# Swaps in a minibinder against UPF0342 protein DCE07_07200

The binder covered a mostly helical surface of UPF0342 protein DCE07_07200, from Bacillota, where aromatic side chains lay among polar and charged ones. All structures and binding effects described here were computed, and none was measured.

Target, possibly one domain of the protein: MSLPGASGIWLIYRFWEEGCRVNAYDCAYELARALKESEEYKKLLEARARVDADPKNKQMFLDFRKCQWEIQKAKALGKDVDENQLRRFEQLAELVNLNPAVKELISAEFRFSRLMADIQKILVNTLSEWSQMAGEVLGGDEFKE

Starting 63-residue binder: MISKKLKKKMEKLRILKELKKKYKKQIKKKKENGDDDDEELEMELAYATTQILVLMAEIANEQ

This is the structural model for those sequences.
Amino acid sequence: MSLPGASGIWLIYRFWEEGCRVNAYDCAYELARALKESEEYKKLLEARARVDADPKNKQMFLDFRKCQWEIQKAKALGKDVDENQLRRFEQLAELVNLNPAVKELISAEFRFSRLMADIQKILVNTLSEWSQMAGEVLGGDEFKE
Amino acid sequence: MISKKLKKKMEKLRILKELKKKYKKQIKKKKENGDDDDEELEMELAYATTQILVLMAEIANEQ
Repeated sequence: MSLPGASGIWLIYRFWEEGCRVNAYDCAYELARALKESEEYKKLLEARARVDADPKNKQMFLDFRKCQWEIQKAKALGKDVDENQLRRFEQLAELVNLNPAVKELISAEFRFSRLMADIQKILVNTLSEWSQMAGEVLGGDEFKE
Repeated sequence: MISKKLKKKMEKLRILKELKKKYKKQIKKKKENGDDDDEELEMELAYATTQILVLMAEIANEQ
């Protein structure tokens, strides 16, 4: 480095350049690879394969998730949940609890969903200046009602 | 121009976003009352969050 008075500025600029060369897309692909190799994802695929191997277990899983979705949809729309649907959901939940393959798939899905939600929280919390600005534009009422 | 399949996905996305809002509100109210360990409710929020992410990716890929 030929300029003594400029050496510190050049070193600072060089560190800036090297830090800025790591781009978000490359990191996103590395994250996707890490997720694919995670125990949560491996167990999810294993549990899904076991359920899919038996048409009765697959149908039980689908019936449970469909019934769950109809109840969740009613709650989201502010509607009363049909008592017959609640009774059916309770019956399906009992059958799932007695079925090791389907029960494990439900559990594996929640564990993987927790991992994905935690990653989203990390991203949102790290970028708090941006998310705070978005809240101010929307009047801060995203969490109301 | 929007296909029937895409419209169904967009409606499900809207419903999931409303569901997520309700879960966050319920969690906030429980924390205000000192009840901050409702693990089932946190897991339902996590599941809804993941479903939203997958559905947004599917919609983007179909456009």

At the start, binder helix 1 lay along the target's W69 to A76, while helix 2 reached the target's R65, Q72 and F110 to M116. Each trial made one or more swaps in the binder, always starting from the incumbent, the best design so far.

## The target's W69 and A76

Upon L19F, E42A and L53I in trial 1, the complex was predicted to form about as readily, and the incumbent stayed. In helix 1, L19 had touched the target's Q72 and A76, whereas the bulkier phenylalanine kept only Q72. In helix 2, A42 just grazed the target's F110, and I53 met the target's M116 as leucine had.

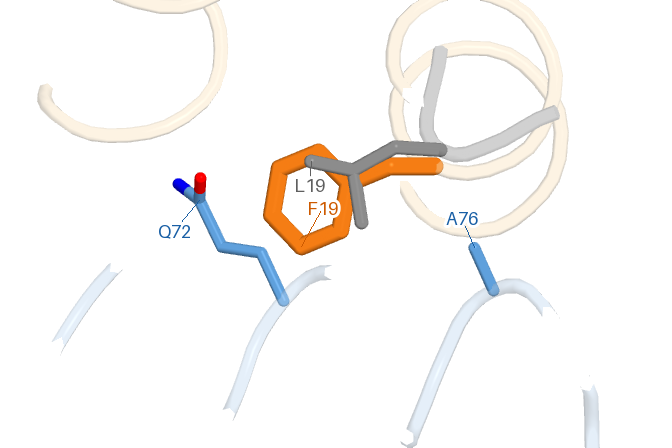
L19F beside the target's Q72 and A76, with the old side chain gray, the new one orange and target residues blue. Only one of the repeated predictions is pictured each time, with dashes for its possible hydrogen bonds; the text goes by what most predictions agree on, which may be fewer bonds.

Relative to the incumbent, K12Y, L16S and K20P in trial 2 weakened the predicted association. Binder K12 and L16 had both rested against the target's W69, but the variant could not be placed reliably. Serine offers an indole ring little surface and proline tends to break helices, so several causes were plausible.

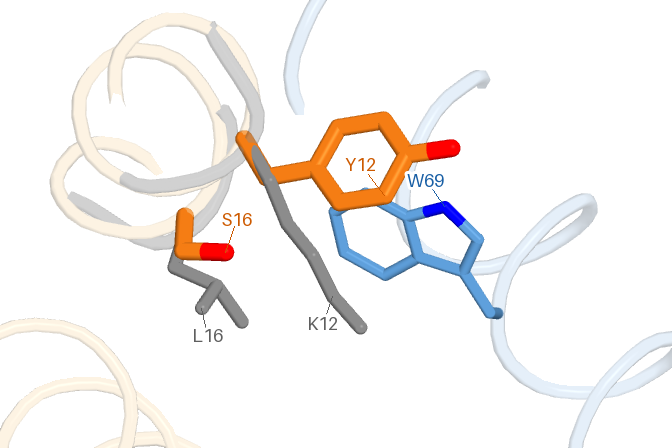
K12Y and L16S beside the target's W69.

In trial 3, K12F alone presumably made the binder inferior to the incumbent. Again no trustworthy pose emerged. Lysine can lay its methylene chain along a tryptophan with its positive charge near the ring, and phenylalanine apparently could not replace that at the target's W69.

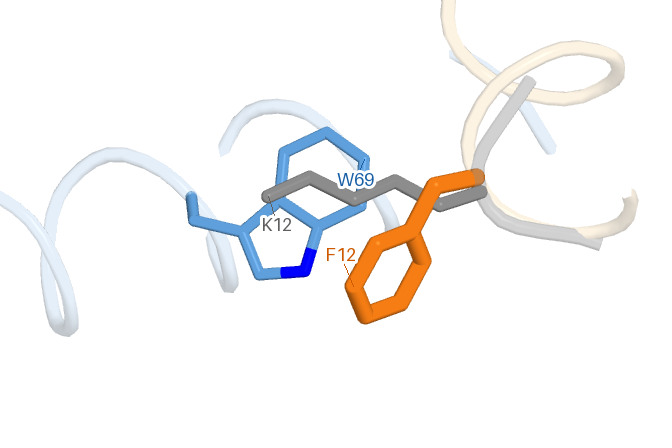
K12F beside the target's W69.

Upon E18I in trial 4, the modelled complex formed more readily, and this design became the incumbent. The helix 1 glutamate had only brushed the target's A76, while isoleucine settled against it, probably because a methyl group suits a nonpolar partner better than a carboxylate. Binder K24 also gained contact with the target's E145, and K22 lost the target's K75.

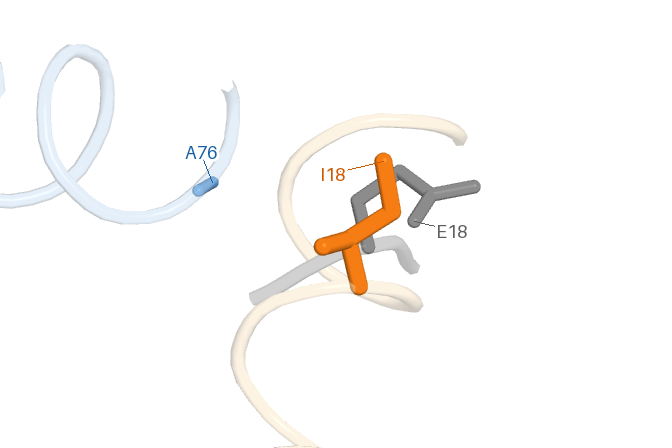
E18I beside the target's A76.

## The target's F110 and R114

Relative to the incumbent, K12Y, E42V and M43Q in trial 5 weakened the computed association. Y12 still met the target's W69, V42 skimmed the target's F110 as glutamate had, and Q43 replaced methionine against that ring. These contacts did not explain the loss, though an aromatic residue at position 12 had already fared poorly alone.

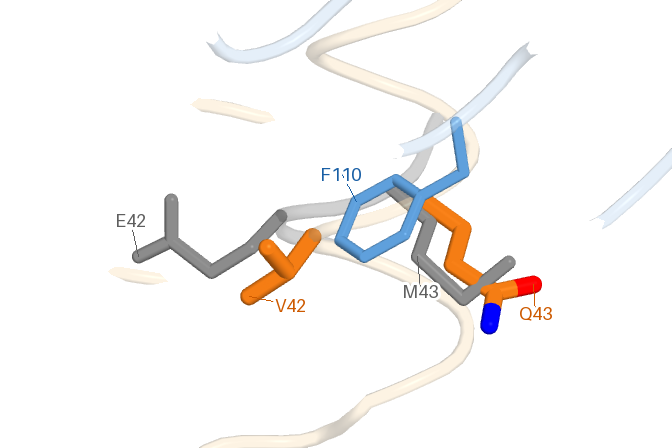
M43Q and E42V beside the target's F110.

In trial 6, K7A, K12R and M43D presumably made the binder superior to the incumbent, and all three were carried forward. Position 7 had no lasting target contact before or after, and R12 kept a positive side chain on the target's W69. D43 retained methionine's contact with the target's F110 and added a salt bridge to the target's R114. Binder E44 and Y47 also gained F110, while A46 lost it. The charge pair was an appealing explanation, but no swap was isolated.

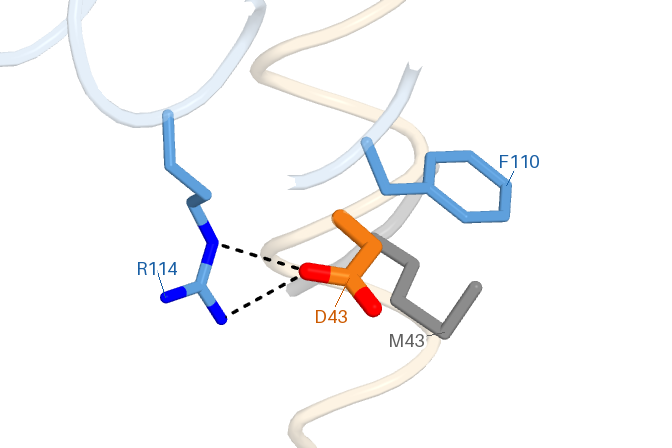
M43D beside the target's F110 and R114.

## The target's R65, Q72 and K75

Upon D43E, E44V and Y47Q in trial 7, the complex was expected to form less readily, and the swaps were dropped. The longer E43 stayed on the target's F110 but lost the salt bridge to R114. Valine could not reproduce E44's hydrogen bonds to the target's Q68 and Q72. Binder Y47 had hydrogen-bonded to the target's R65 and lain against R65, E109 and F110, whereas glutamine made only glancing contacts. New contacts from binder T50 and L53 apparently did not compensate.

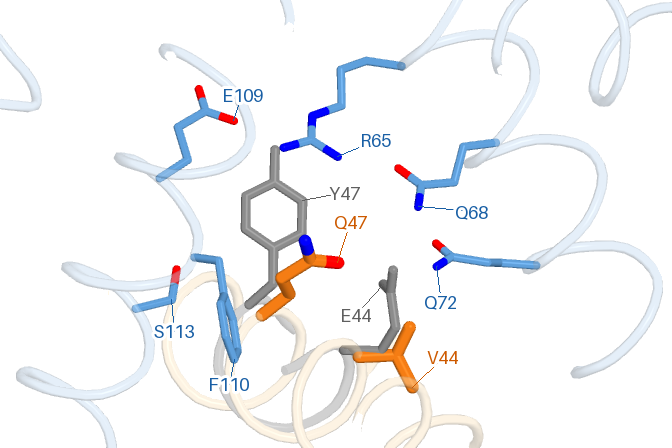
Y47Q and E44V among the target's R65, Q68, Q72, E109, F110 and S113.

Relative to the incumbent, L16F, K22A and E44Y in trial 8 weakened the modelled association. F16 remained on the target's W69, but the short A22 no longer reached the target's A76. Y44 kept the target's F110 while giving up both hydrogen bonds to the target's glutamines. Those losses may have outweighed a new salt bridge between binder E11 and the target's K73.

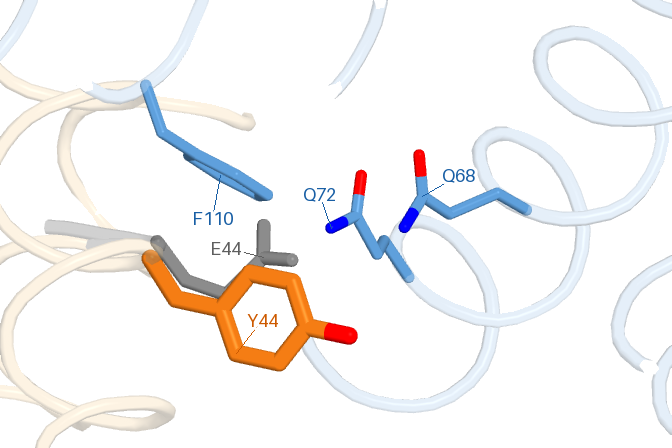
E44Y beside the target's Q68, Q72 and F110.

In trial 9, K22R presumably left the binder on par with the incumbent, which was retained. Lysine had leaned on the target's A76, while arginine hydrogen-bonded to the backbone of the target's K75, seemingly an even trade.

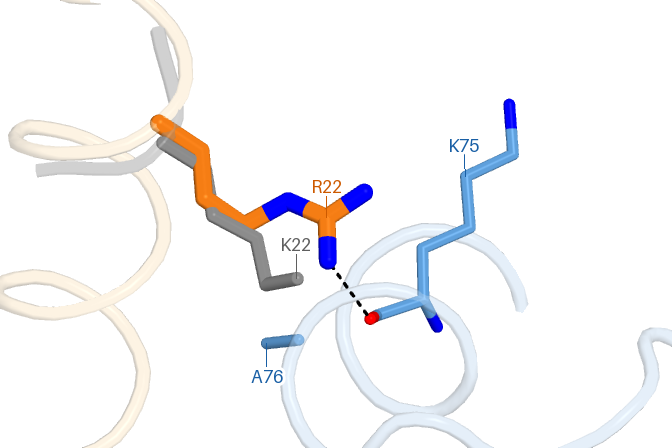
K22R beside the target's K75 and A76.

## Helix 2 along the target's E109 to Q120

Upon E44Q, T49I and V54F in trial 10, the complex was predicted to form more readily, giving a new incumbent. Q44 kept the hydrogen bond to the target's Q72 and the contact with F110, although the bond to Q68 went. T49 had scarcely reached the target's Q120, while I49 sat against A117. V54 had lacked a stable partner, but the larger F54 reached the target's F112 and M116. Binder T50 also gained M116 and a hydrogen bond to the backbone of the target's S113. Covering more nonpolar surface probably helped, though the swaps were not tested separately.

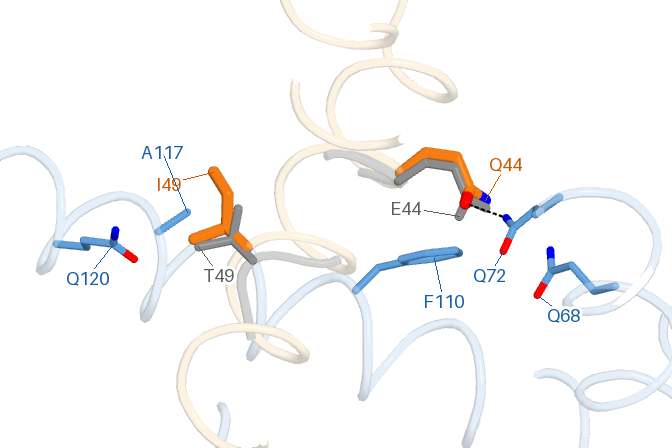
E44Q and T49I with the target's Q68, Q72, F110, A117 and Q120.

Relative to the incumbent, R12G, I15K and Y47K in trial 11 greatly weakened the predicted association, and no dependable pose was found. Glycine removed the side chain that had covered the target's W69. Lysines replaced I15, which had met the target's W69 and K73, and Y47, which had met R65. Each plausibly traded good packing for repulsion from a positive target residue.

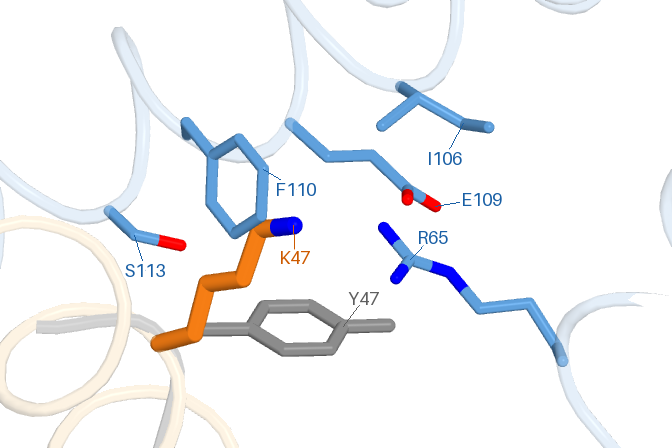
Y47K laid onto the earlier design's pose, among the target's R65, I106, E109, F110 and S113.

In trial 12, E42L presumably left the binder level with the incumbent and was not kept. Glutamate and leucine both only grazed the target's R114, suggesting that this position was too peripheral for its chemistry to matter much.

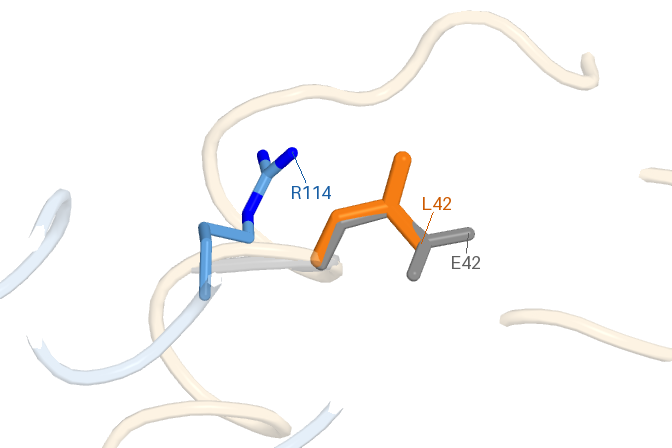
E42L beside the target's R114.

Upon D43N, Y47F and I49K in trial 13, the computed complex formed about as readily, so the incumbent stood. N43 held the target's R114 through a hydrogen bond in place of the salt bridge. F47 lost the hydrogen bond to the target's R65 but still lay against R65, E109, F110 and S113. K49 made only light contact with the target's A117 and Q120. Unless opposing effects cancelled, the charge at 43, the hydroxyl at 47 and the isoleucine at 49 were dispensable.

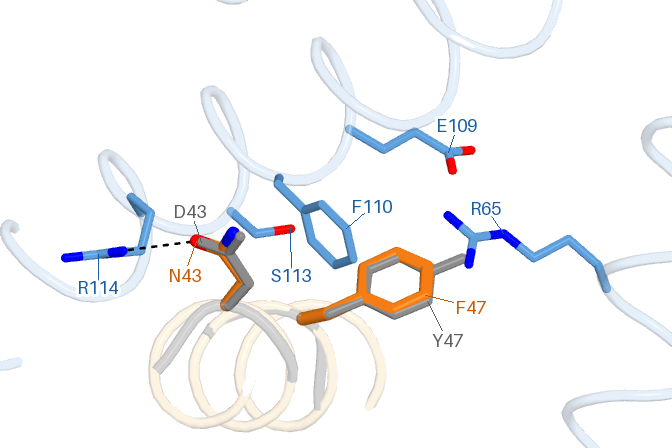
Y47F and D43N among the target's R65, E109, F110, S113 and R114.

## Both helices across the target's face

Relative to the incumbent, I15M, E39T and Y47I in trial 14 sharply weakened the modelled association. M15 stayed on the target's W69 but exchanged K73 for L77. T39 lost glutamate's salt bridge and backbone hydrogen bond to the target's R114. I47 kept the target's F110 and S113 but not R65 or E109, and binder Y23 and Q44 both lost their hydrogen bonds to the target's Q72. The result fitted a need for a broad ring at 47, although the other swaps could have contributed.

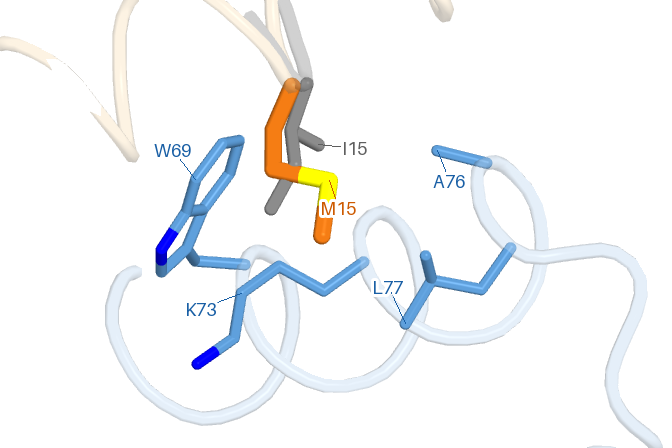
I15M among the target's W69, K73, A76 and L77.

In trial 15, Y23W presumably put the binder on par with the incumbent, which remained in place. The helix 1 tyrosine had hydrogen-bonded to the target's Q72, and tryptophan rested against it instead. The larger ring may have made up for the missing bond.

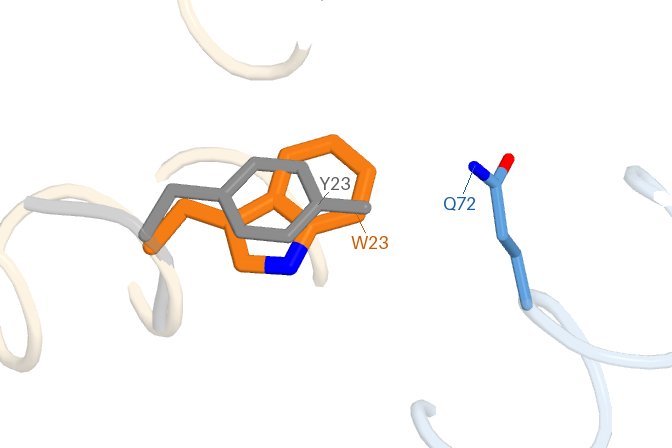
Y23W beside the target's Q72.

Upon R12M, Q44N and T50V in trial 16, the complex was expected to form less readily. M12 touched the target's W69 but carried no charge. The shorter N44 lost the hydrogen bond to the target's Q72 and nearly left F110. V50 kept the target's S113 and M116 but lacked threonine's hydroxyl for bonding to the S113 backbone. Binder F54 also lost the target's F112 and M116, and Y47 its bond to R65, so no single cause stood out.

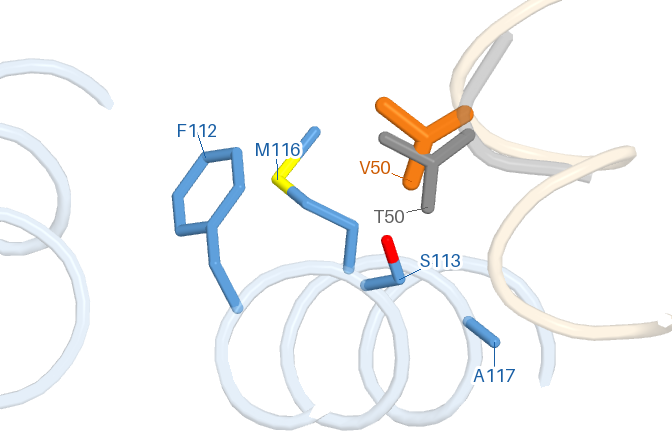
T50V among the target's F112, S113, M116 and A117.

## What this target wants

The best design came from trial 10 and carried K7A, K12R, E18I, M43D, E44Q, T49I and V54F. It was predicted to bind far better than the start, with a confidently modelled interface.

Final binder: MISKKLAKKMERLRILKILKKKYKKQIKKKKENGDDDDEELEDQLAYAITQILFLMAEIANEQ

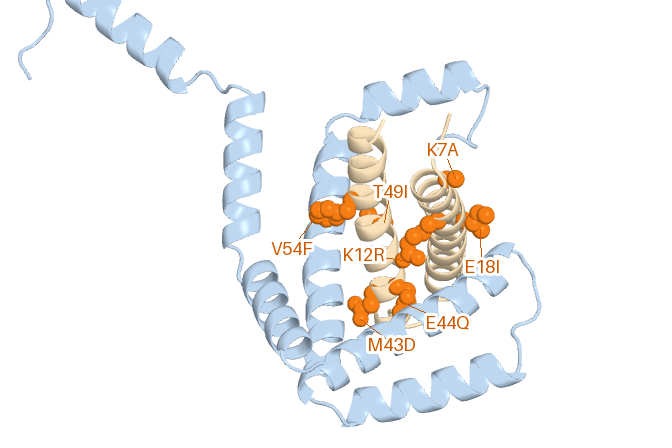
The whole final complex, with the target pale blue, the binder pale orange and side chains that differ from the start as orange spheres.

On binder helix 1, the predictions favored lysine or arginine at 12, with I15 and L16, around the target's W69, and isoleucine at 18 against the target's A76. Only K12F and E18I changed the outcome as single swaps, so most other preferences rested on combinations.

On helix 2, they favored an aromatic ring at 47, spanning the target's R65 to F110, and glutamine or glutamate at 44, long enough to hydrogen-bond to the target's Q72. The best designs also offered the target's R114 both E39 and aspartate or asparagine at 43, held the target's S113 backbone with T50, and covered the target's F112 and M116 with F54. Binder positions 22, 23, 42 and 49 tolerated some change.

The predictions argued against an uncharged residue at 12, a nonaromatic one at 47, and swaps that gave up the hydrogen bond from 44 to the target's Q72.